# A helical minibinder against the UPF0102 protein GFO_3098

The starting design was an 88-residue minibinder whose three helices lay against the UPF0102 protein GFO_3098 of Christiangramia forsetii. All structures and binding effects described here were predicted by computation, and none was measured experimentally.

Target sequence: MAEHNELGKKGEELAVEYLRLKEYEILELNYRYQKAEVDIIAKRGNTLIAAEVKTRSTPEFGNPQDFVKPKQIQQLVKAVNHYVEEGELDVEVRFDIIAIIKNKAGTKIEHIQDAFFYF

Starting design: MKERFEKVLKKFFDIFDEAWEAYLKYKKTGDAEELLRKRKELYEKLKKIYKENKDLIKKYLRMLRRILSQFRRGVEKFEKKVEEEKKQ

Folding the sequences together gives this model.
């Protein structure tokens, strides 16, 4: 449990660094609304992204997108809508996954844009 | 208005649950044409819900429209994959 939390925290830090290098402005970390938590809310130009960070120490077979189910996505949409409404933002919203494998062999980051509705 | 949006969103995601189950079945069976047929059916259901709620506030319509558009693009992308596999 403690080791799992440390890997997740490190993954989120790596995702933030990655997004900043890609010129995104980080607006929120771990934004909570009702039953949802959005890992990262960031903005570049007129696009606001909600990014879900998935971090593993070992490769897993399958697409990282397969680990975010419709019910979870629904809660993320509700949370982001609340954020946009409270800030009175006029933006286009995109939902992304940042998939990270971090272990002794190194770190691999994959940014999957428009990730949630591939099915 | 916000409460209504959330109810419409739930209807969208009930359909996405059905799409997810169809995808899981496809992973077991390999029946790509059945999955494509089901996705097209579900897209028509999403379009109907969207049309019935066109009186929602502009920002809610934009979010619903983006979700619908992504589902459509997913269907089109998978249709191309199915057509390419038929050429083999």
């Amino acid at each position: 449990m403690a080791e799992h939390n440390e890997l997740g925290k490190k993954g989120e830090e790596l995702a933030v660094e990655y997004l900043r290098l890609k010129e995104y402005e980080i607006l929120e970390l771990n934004y909570r609304y009702q039953k949802a938590e959005v890992d990262i809310i960031a903005k570049r130009g007129n696009t606001l992204i909600a990014a879900e960070v998935k971090t593993r120490s070992t490769p897993e077979f399958g697409n990282p997108q397969d680990f975010v189910k419709p019910k979870q996505i629904q809660q993320l949409v509700k949370a982001v809508n609340h954020y946009v409404e409270e800030g009175e933002l006029d933006v286009e919203v995109r939902f992304d996954i940042i998939a990270i494998i971090k272990n002794k062999a190194g770190t691999k980051i994959e940014h999957i844009q428009d990730a949630f509705f591939y099915f | 208005m916000k409460e209504r949006f959330e109810k419409v969103l739930k209807k969208f995601f009930d359909i996405f649950d059905e799409a997810w189950e169809a995808y899981l079945k496809y992973k077991k069976t390999g029946d790509a044409e059945e999955l494509l047929r089901k996705r097209k059916e579900l897209y028509e259901k999403l379009k109907k819900i969207y049309k019935e709620n066109k009186d929602l506030i502009k920002k809610y319509l934009r979010m619903l429209r983006r979700i619908l558009s992504q589902f459509r693009r997913g269907v089109e992308k998978f249709e191309k994959k199915v057509e390419e596999e038929k050429k083999q």

From the binder's first helix, Leu9, Phe13, Phe16 and Trp20 covered a helical stretch of the target between Pro70 and Lys78, while Lys27 paired with target Asp66. Binder Phe16, Ala19, Arg39 and Phe71 gathered around the target's terminal Phe119. The third helix laid Met63, Arg66, Ile67 and Gln70 across target Val77, Asn81, Val93 and Phe117. Below, residues belong to the binder unless identified as the target's.

## Trial 1: glutamate in place of Leu24, phenylalanine in place of Met63

The pair gave a predicted loss, so the start remained the working design. Leu24, on the first helix, had no consistent target contact, whereas Met63 rested on target Val77 and Asn81. The variant could not be placed reliably, and neither substitution could be blamed alone.

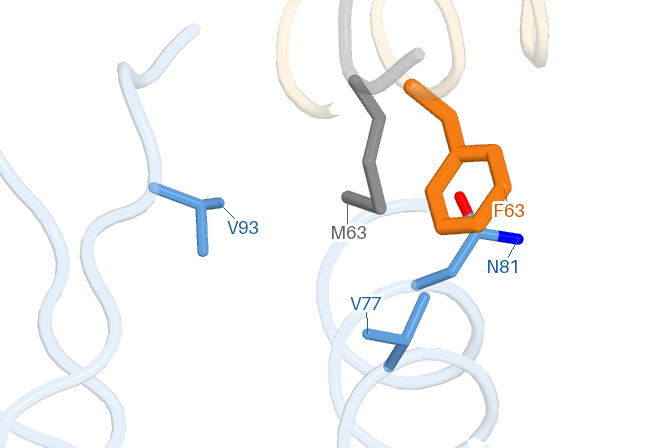
Phenylalanine (orange) in place of Met63 (gray), with target Val77, Asn81 and Val93 in blue. Dashes in these pictures mark polar contacts in a single prediction; a bond that most other predictions lack is treated as absent in the text.

## Trial 2: phenylalanine in place of Arg66

Predicted binding was essentially unchanged, and arginine stayed. It had touched target Val93 and Arg94 and hydrogen-bonded to that valine's backbone. The ring gave up the bond and lay against target Asn81 and Val93, while new backbone bonds from Gln70 and Lys77 may have compensated.

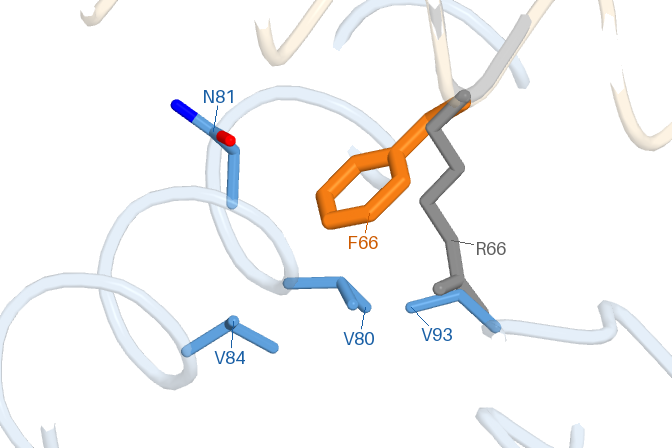
Phenylalanine in place of Arg66 near target Asn81 and Val93, with the old binder overlaid on the new pose.

## Trial 3: lysine in place of Met63

The calculation strongly disfavored this substitution. Methionine had offered an uncharged surface to target Val77 and Asn81, and with lysine no dependable binding arrangement emerged. The cost of partly burying a charge was a plausible cause.

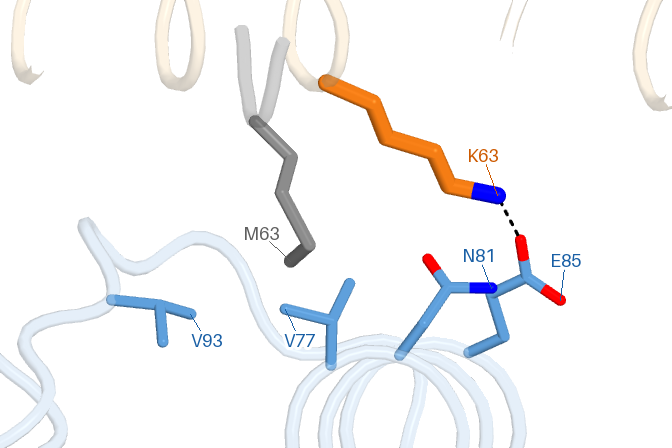
Lysine in place of Met63, with target Val77, Asn81 and Glu85.

## Trial 4: asparagine in place of Phe13

This variant was a poorer predicted binder. Phe13 had spanned target Pro70, Ile73 and Gln74, and the binder's position became uncertain without it. A short, polar amide probably could not cover that largely nonpolar patch.

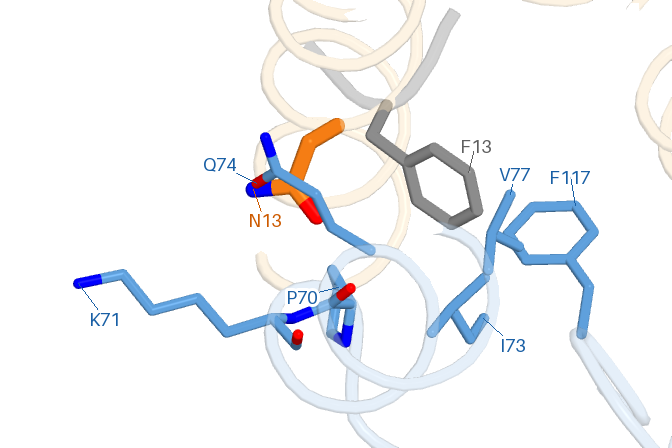
Asparagine in place of Phe13, with target Pro70, Ile73 and Gln74.

## Trial 5: methionine in place of Leu46

A predicted gain made this variant the working design. Neither side chain at this second-helix position held a contact with the target, so the effect was presumably indirect, perhaps through packing within the binder. Phe13 moved from target Pro70 and Ile73 to target Val77 and Lys78, Asp17 gained a hydrogen bond to target Gln74, and Met63 left target Val77.

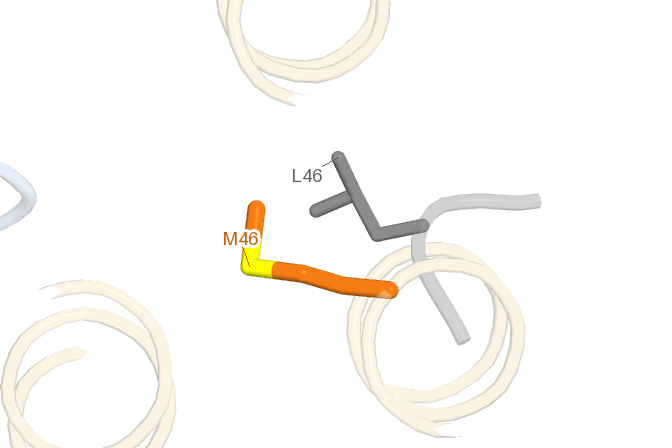
Methionine in place of Leu46, with no target residue near enough to draw.

## Trial 6: tyrosine in place of Asp17

Tyrosine was predicted to diminish binding sharply. This first-helix position traded its hydrogen bond to target Gln74 for packing against target Pro70, while Ala19 lost target Phe119 and Trp20 lost target Lys69. The bulky ring may have disturbed the seating of the helix.

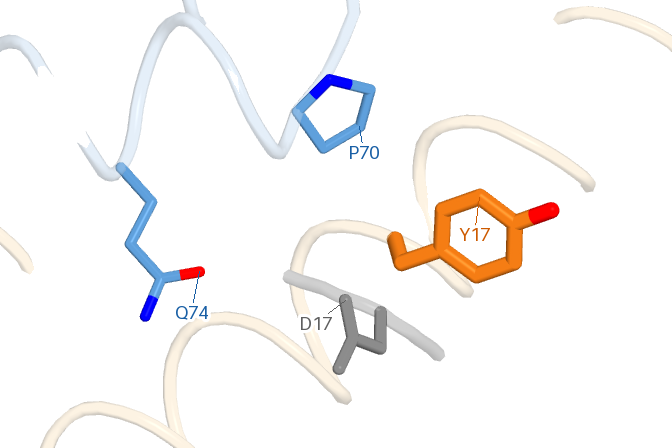
Tyrosine in place of Asp17, with target Pro70 and Gln74.

## Trial 7: arginine in place of Tyr60, tyrosine in place of Phe71

Together these third-helix substitutions were disfavored by the calculation. Arg60 formed a salt bridge with target Glu85, where Tyr60 had no lasting contact in the working design, and both rings at position 71 only grazed the target. Arg39 and Lys77 lost backbone bonds to target Phe117 and Gln113, respectively, which may have outweighed the new charge pair.

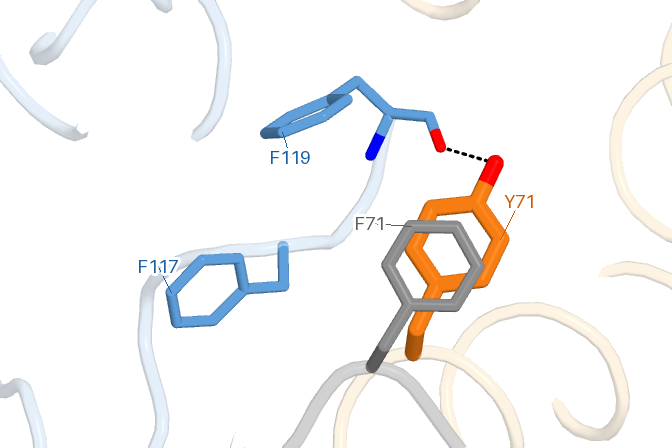
Tyrosine in place of Phe71, with target Phe117 and Phe119.

## Trial 8: alanine in place of Asp17, valine in place of Lys77

The result was a predicted loss. Ala17 gave up the bond to target Gln74 and merely brushed target Pro70. On the third helix, Lys77 had reached the backbone of target Gln113 and Asp114, which a short, nonpolar valine could not do. Either loss of hydrogen bonding could have contributed.

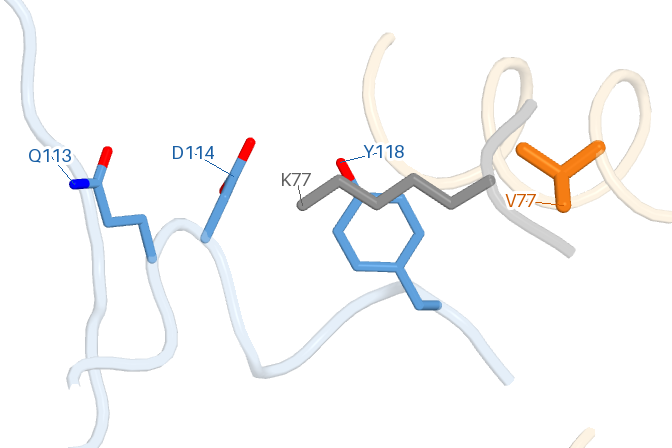
Valine in place of Lys77, with target Gln113, Asp114 and Tyr118.

## Trial 9: proline in place of Arg73, histidine in place of Phe78

This was a much poorer predicted binder, with no trustworthy placement. Arg73 had formed a salt bridge with target Asp114, while Phe78 only skimmed target Tyr118. Proline removed the charge and, lacking a backbone amide hydrogen, may have distorted the third helix, although histidine's share was unresolved.

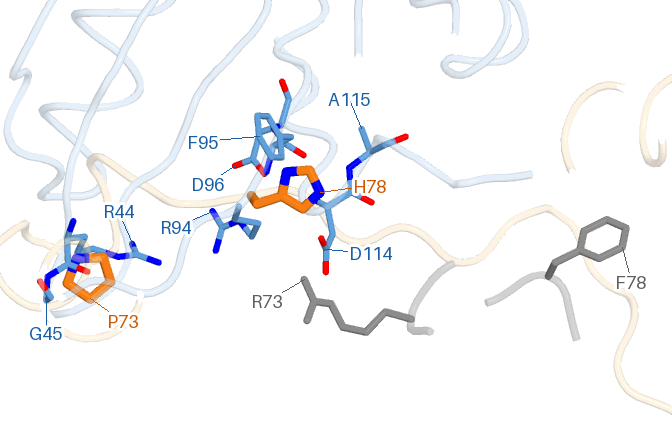
Proline in place of Arg73 and histidine in place of Phe78, overlaid on the earlier pose near target Arg94, Phe95 and Asp114.

## Trial 10: histidine in place of Lys2, tryptophan in place of Ala19

These first-helix substitutions were predicted to diminish binding. Unlike Lys2, His2 engaged the target, hydrogen-bonding to its Glu85. Trp19 kept alanine's contact with target Phe119 and added a backbone bond there. However, the binder shifted and lost its links from Asp17 to target Gln74 and from Trp20 to target Lys69, possibly to make room for the larger ring.

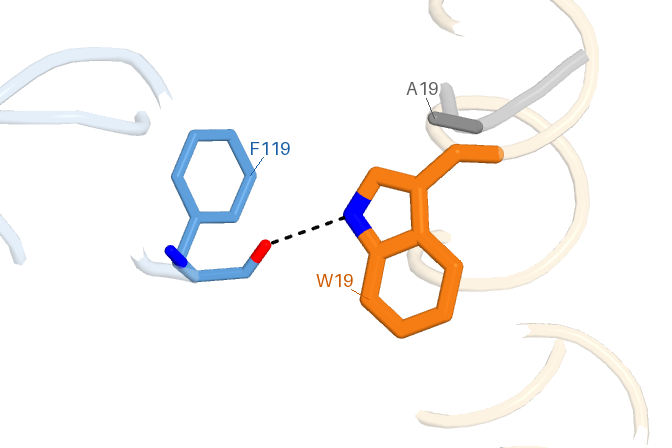
Tryptophan in place of Ala19, with target Phe119.

## Trial 11: leucine in place of Asp17, threonine in place of Arg66

The calculation disfavored this pair. Leu17 lost the bond to target Gln74 without finding another partner, while Thr66 touched target Val93 as arginine had. Trp20 also parted from target Lys69, and Gln70 from target Phe95, so the cost may have been spread over both helices.

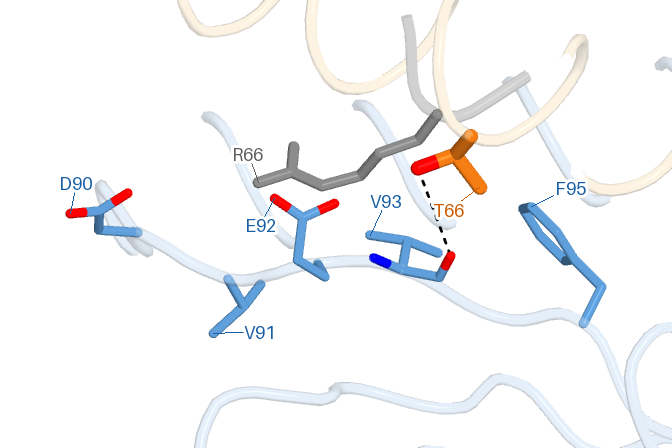
Threonine in place of Arg66, with target Glu92, Val93 and Phe95.

## Trial 12: tyrosine in place of Arg39, lysine in place of Arg66

A large predicted loss followed. From the second helix, Arg39 had donated hydrogen bonds to the backbone of target Phe117 and Phe119. Tyrosine kept only the packing against the latter, and the binder shifted. Lys66 still met target Val93, making position 39 the likelier cause, though it was not tested alone.

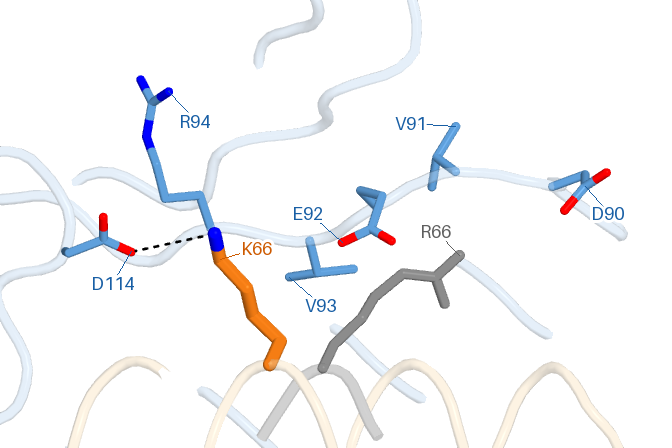
Lysine in place of Arg66, with target Glu92, Val93 and Arg94.

## Trial 13: proline in place of Phe13, asparagine in place of Phe16

The variant was strongly disfavored by the calculation and had no well-defined bound position. Phe13 had covered target Gln74, Val77 and Lys78, and Phe16 had bridged target Ile73 and Phe117. Removing both rings probably stripped away much of the first helix's packing, and proline may also have bent it.

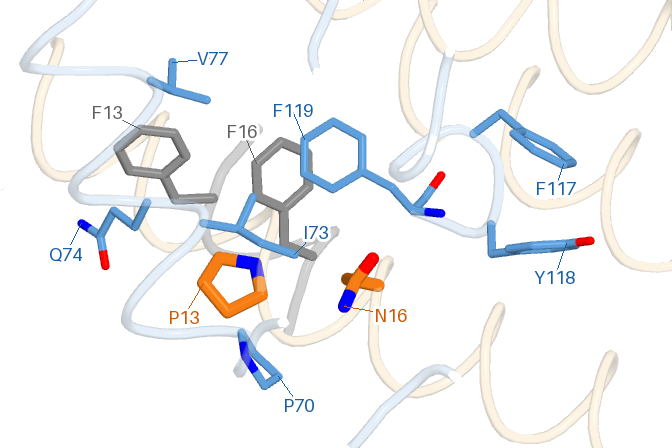
Proline in place of Phe13 and asparagine in place of Phe16, with target Ile73, Gln74, Val77 and Phe117.

## Trial 14: valine in place of Lys47, leucine in place of Gln70

This pair was predicted to boost binding greatly, and both joined Met46 in the working design. Position 47, on the second helix, held no target contact before or after. Leu70 lay against target Phe95 and Phe117 as glutamine had, but its hydrocarbon probably suited those rings better than an amide did. Valine's contribution could not be separated out. Elsewhere, Met63 gained target Lys78, and Asp17 lost its bond to target Gln74, suggesting that bond was dispensable.

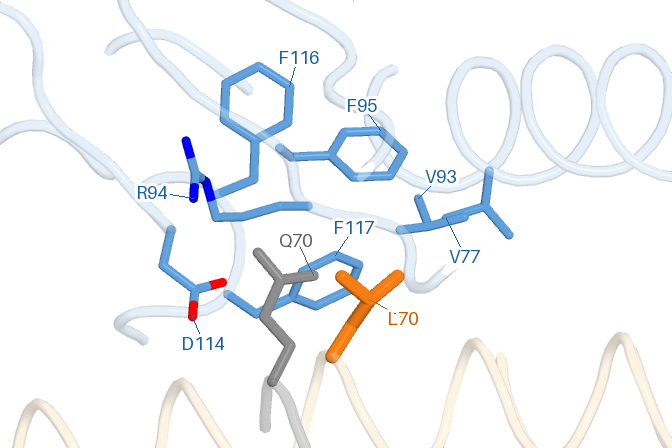
Leucine in place of Gln70, with target Val77, Phe95 and Phe117.

## Trial 15: histidine in place of Tyr23, phenylalanine in place of Met63

Predicted binding held about level, and neither substitution was kept. From the first helix, Tyr23 had hydrogen-bonded to target Asn63 and Asp66 and touched target Gln65 and Phe119. Histidine retained only the bond to the aspartate. Phe63 added target Val77 to methionine's contacts, so the effects may have offset each other. Its tolerance here hinted that Glu24 had contributed to the loss in trial 1, although the backgrounds differed.

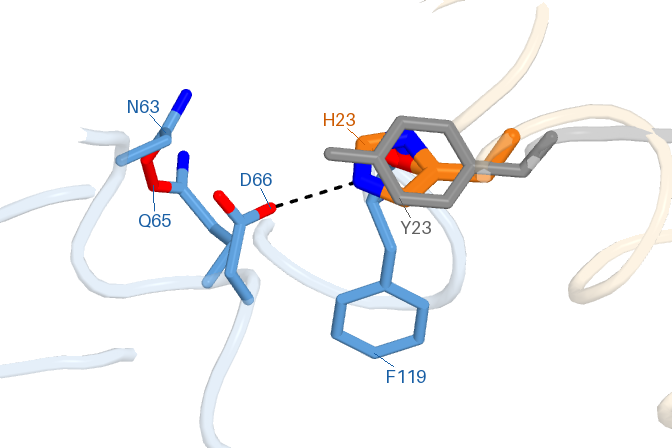
Histidine in place of Tyr23, with target Asn63, Gln65, Asp66 and Phe119.

## Trial 16: arginine in place of Lys59

The calculation showed no clear preference, so lysine stayed. It had made only glancing contact with target Glu85 from the third helix, whereas arginine formed salt bridges with target Glu85 and Glu86. Surface charge pairs compete with water, which may explain the lack of benefit.

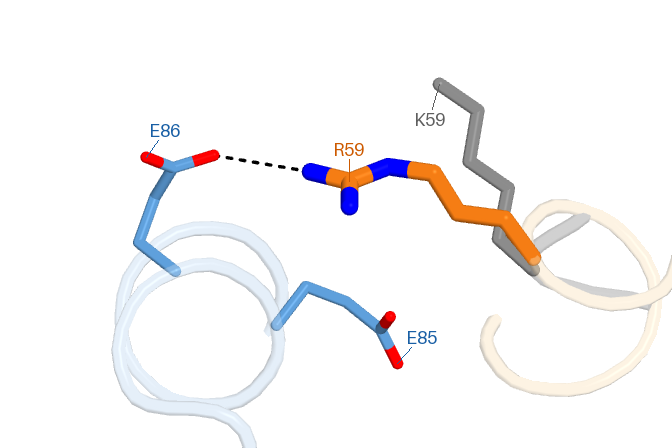
Arginine in place of Lys59, with target Glu85 and Glu86.

## Trial 17: lysine in place of both Arg66 and Leu70

The two lysines produced a large predicted loss and no reliable complex. In the working design, Arg66 hydrogen-bonded to target Asn81, touched target Val84 and paired with target Glu85. Those contacts may have suffered, but putting a charge where Leu70 met target Phe95 and Phe117 seemed the harsher change.

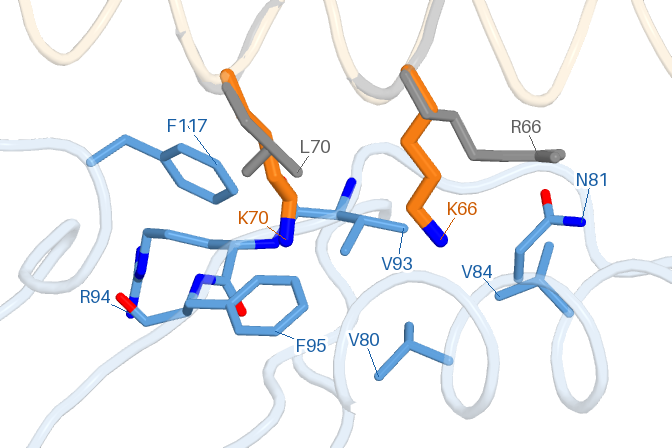
Lysine in place of Arg66 and Leu70, overlaid on the earlier pose near target Asn81, Val84, Phe95 and Phe117.

## Trial 18: isoleucine in place of Arg39, tyrosine in place of Lys77

This combination was a far poorer predicted binder. Ile39 lost the backbone bonds to target Phe117 and Phe119, and Tyr77 lost those to target Gln113 and Asp114, along with the packing against target Tyr118. The binder shifted, consistent with the two long, basic side chains having anchored it to the target's tail.

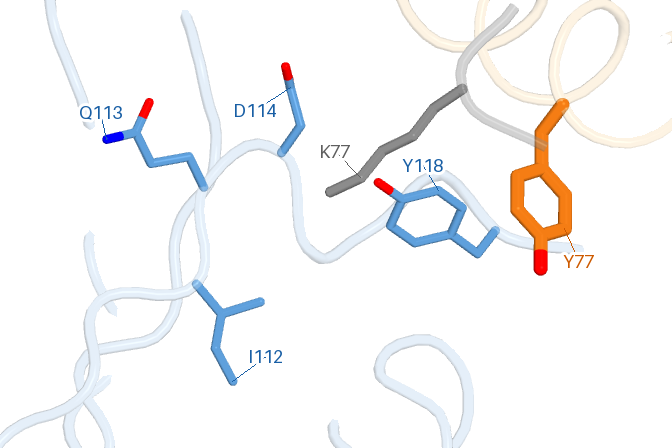
Tyrosine in place of Lys77, with target Gln113, Asp114 and Tyr118.

## The final design

The best design came from trial 14 and was a far better predicted binder than the start. It carried methionine in place of Leu46, valine in place of Lys47 and leucine in place of Gln70.

Final design: MKERFEKVLKKFFDIFDEAWEAYLKYKKTGDAEELLRKRKELYEKMVKIYKENKDLIKKYLRMLRRILSLFRRGVEKFEKKVEEEKKQ

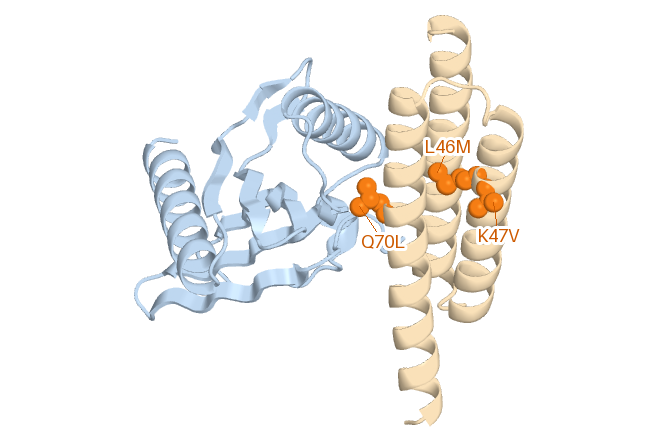
The final complex, with the target pale blue, the binder pale orange and the side chains changed from the start as orange spheres.

## What this target wants from a binder

The predictions favored a nonpolar center: aromatic Phe13 and Phe16 against the target helix around Gln74, an uncharged methionine or phenylalanine at position 63, and Leu70 against target Phe95 and Phe117. Away from the interface, they preferred methionine to leucine at position 46.

Around that center, the favored designs kept long hydrogen-bond donors, Arg39 and Lys77, on the backbone of the target's tail, and Arg73 paired with target Asp114. They also retained Asp17 and a small Ala19. Much of this evidence came from paired substitutions, so individual roles remained inferences.

The calculation disfavored variants with lysine in the nonpolar center, proline in the contacting helices, small polar residues replacing Phe13 or Phe16, or bulky rings at positions 17 and 19. Added polar contacts to target Glu85 brought no net predicted gain.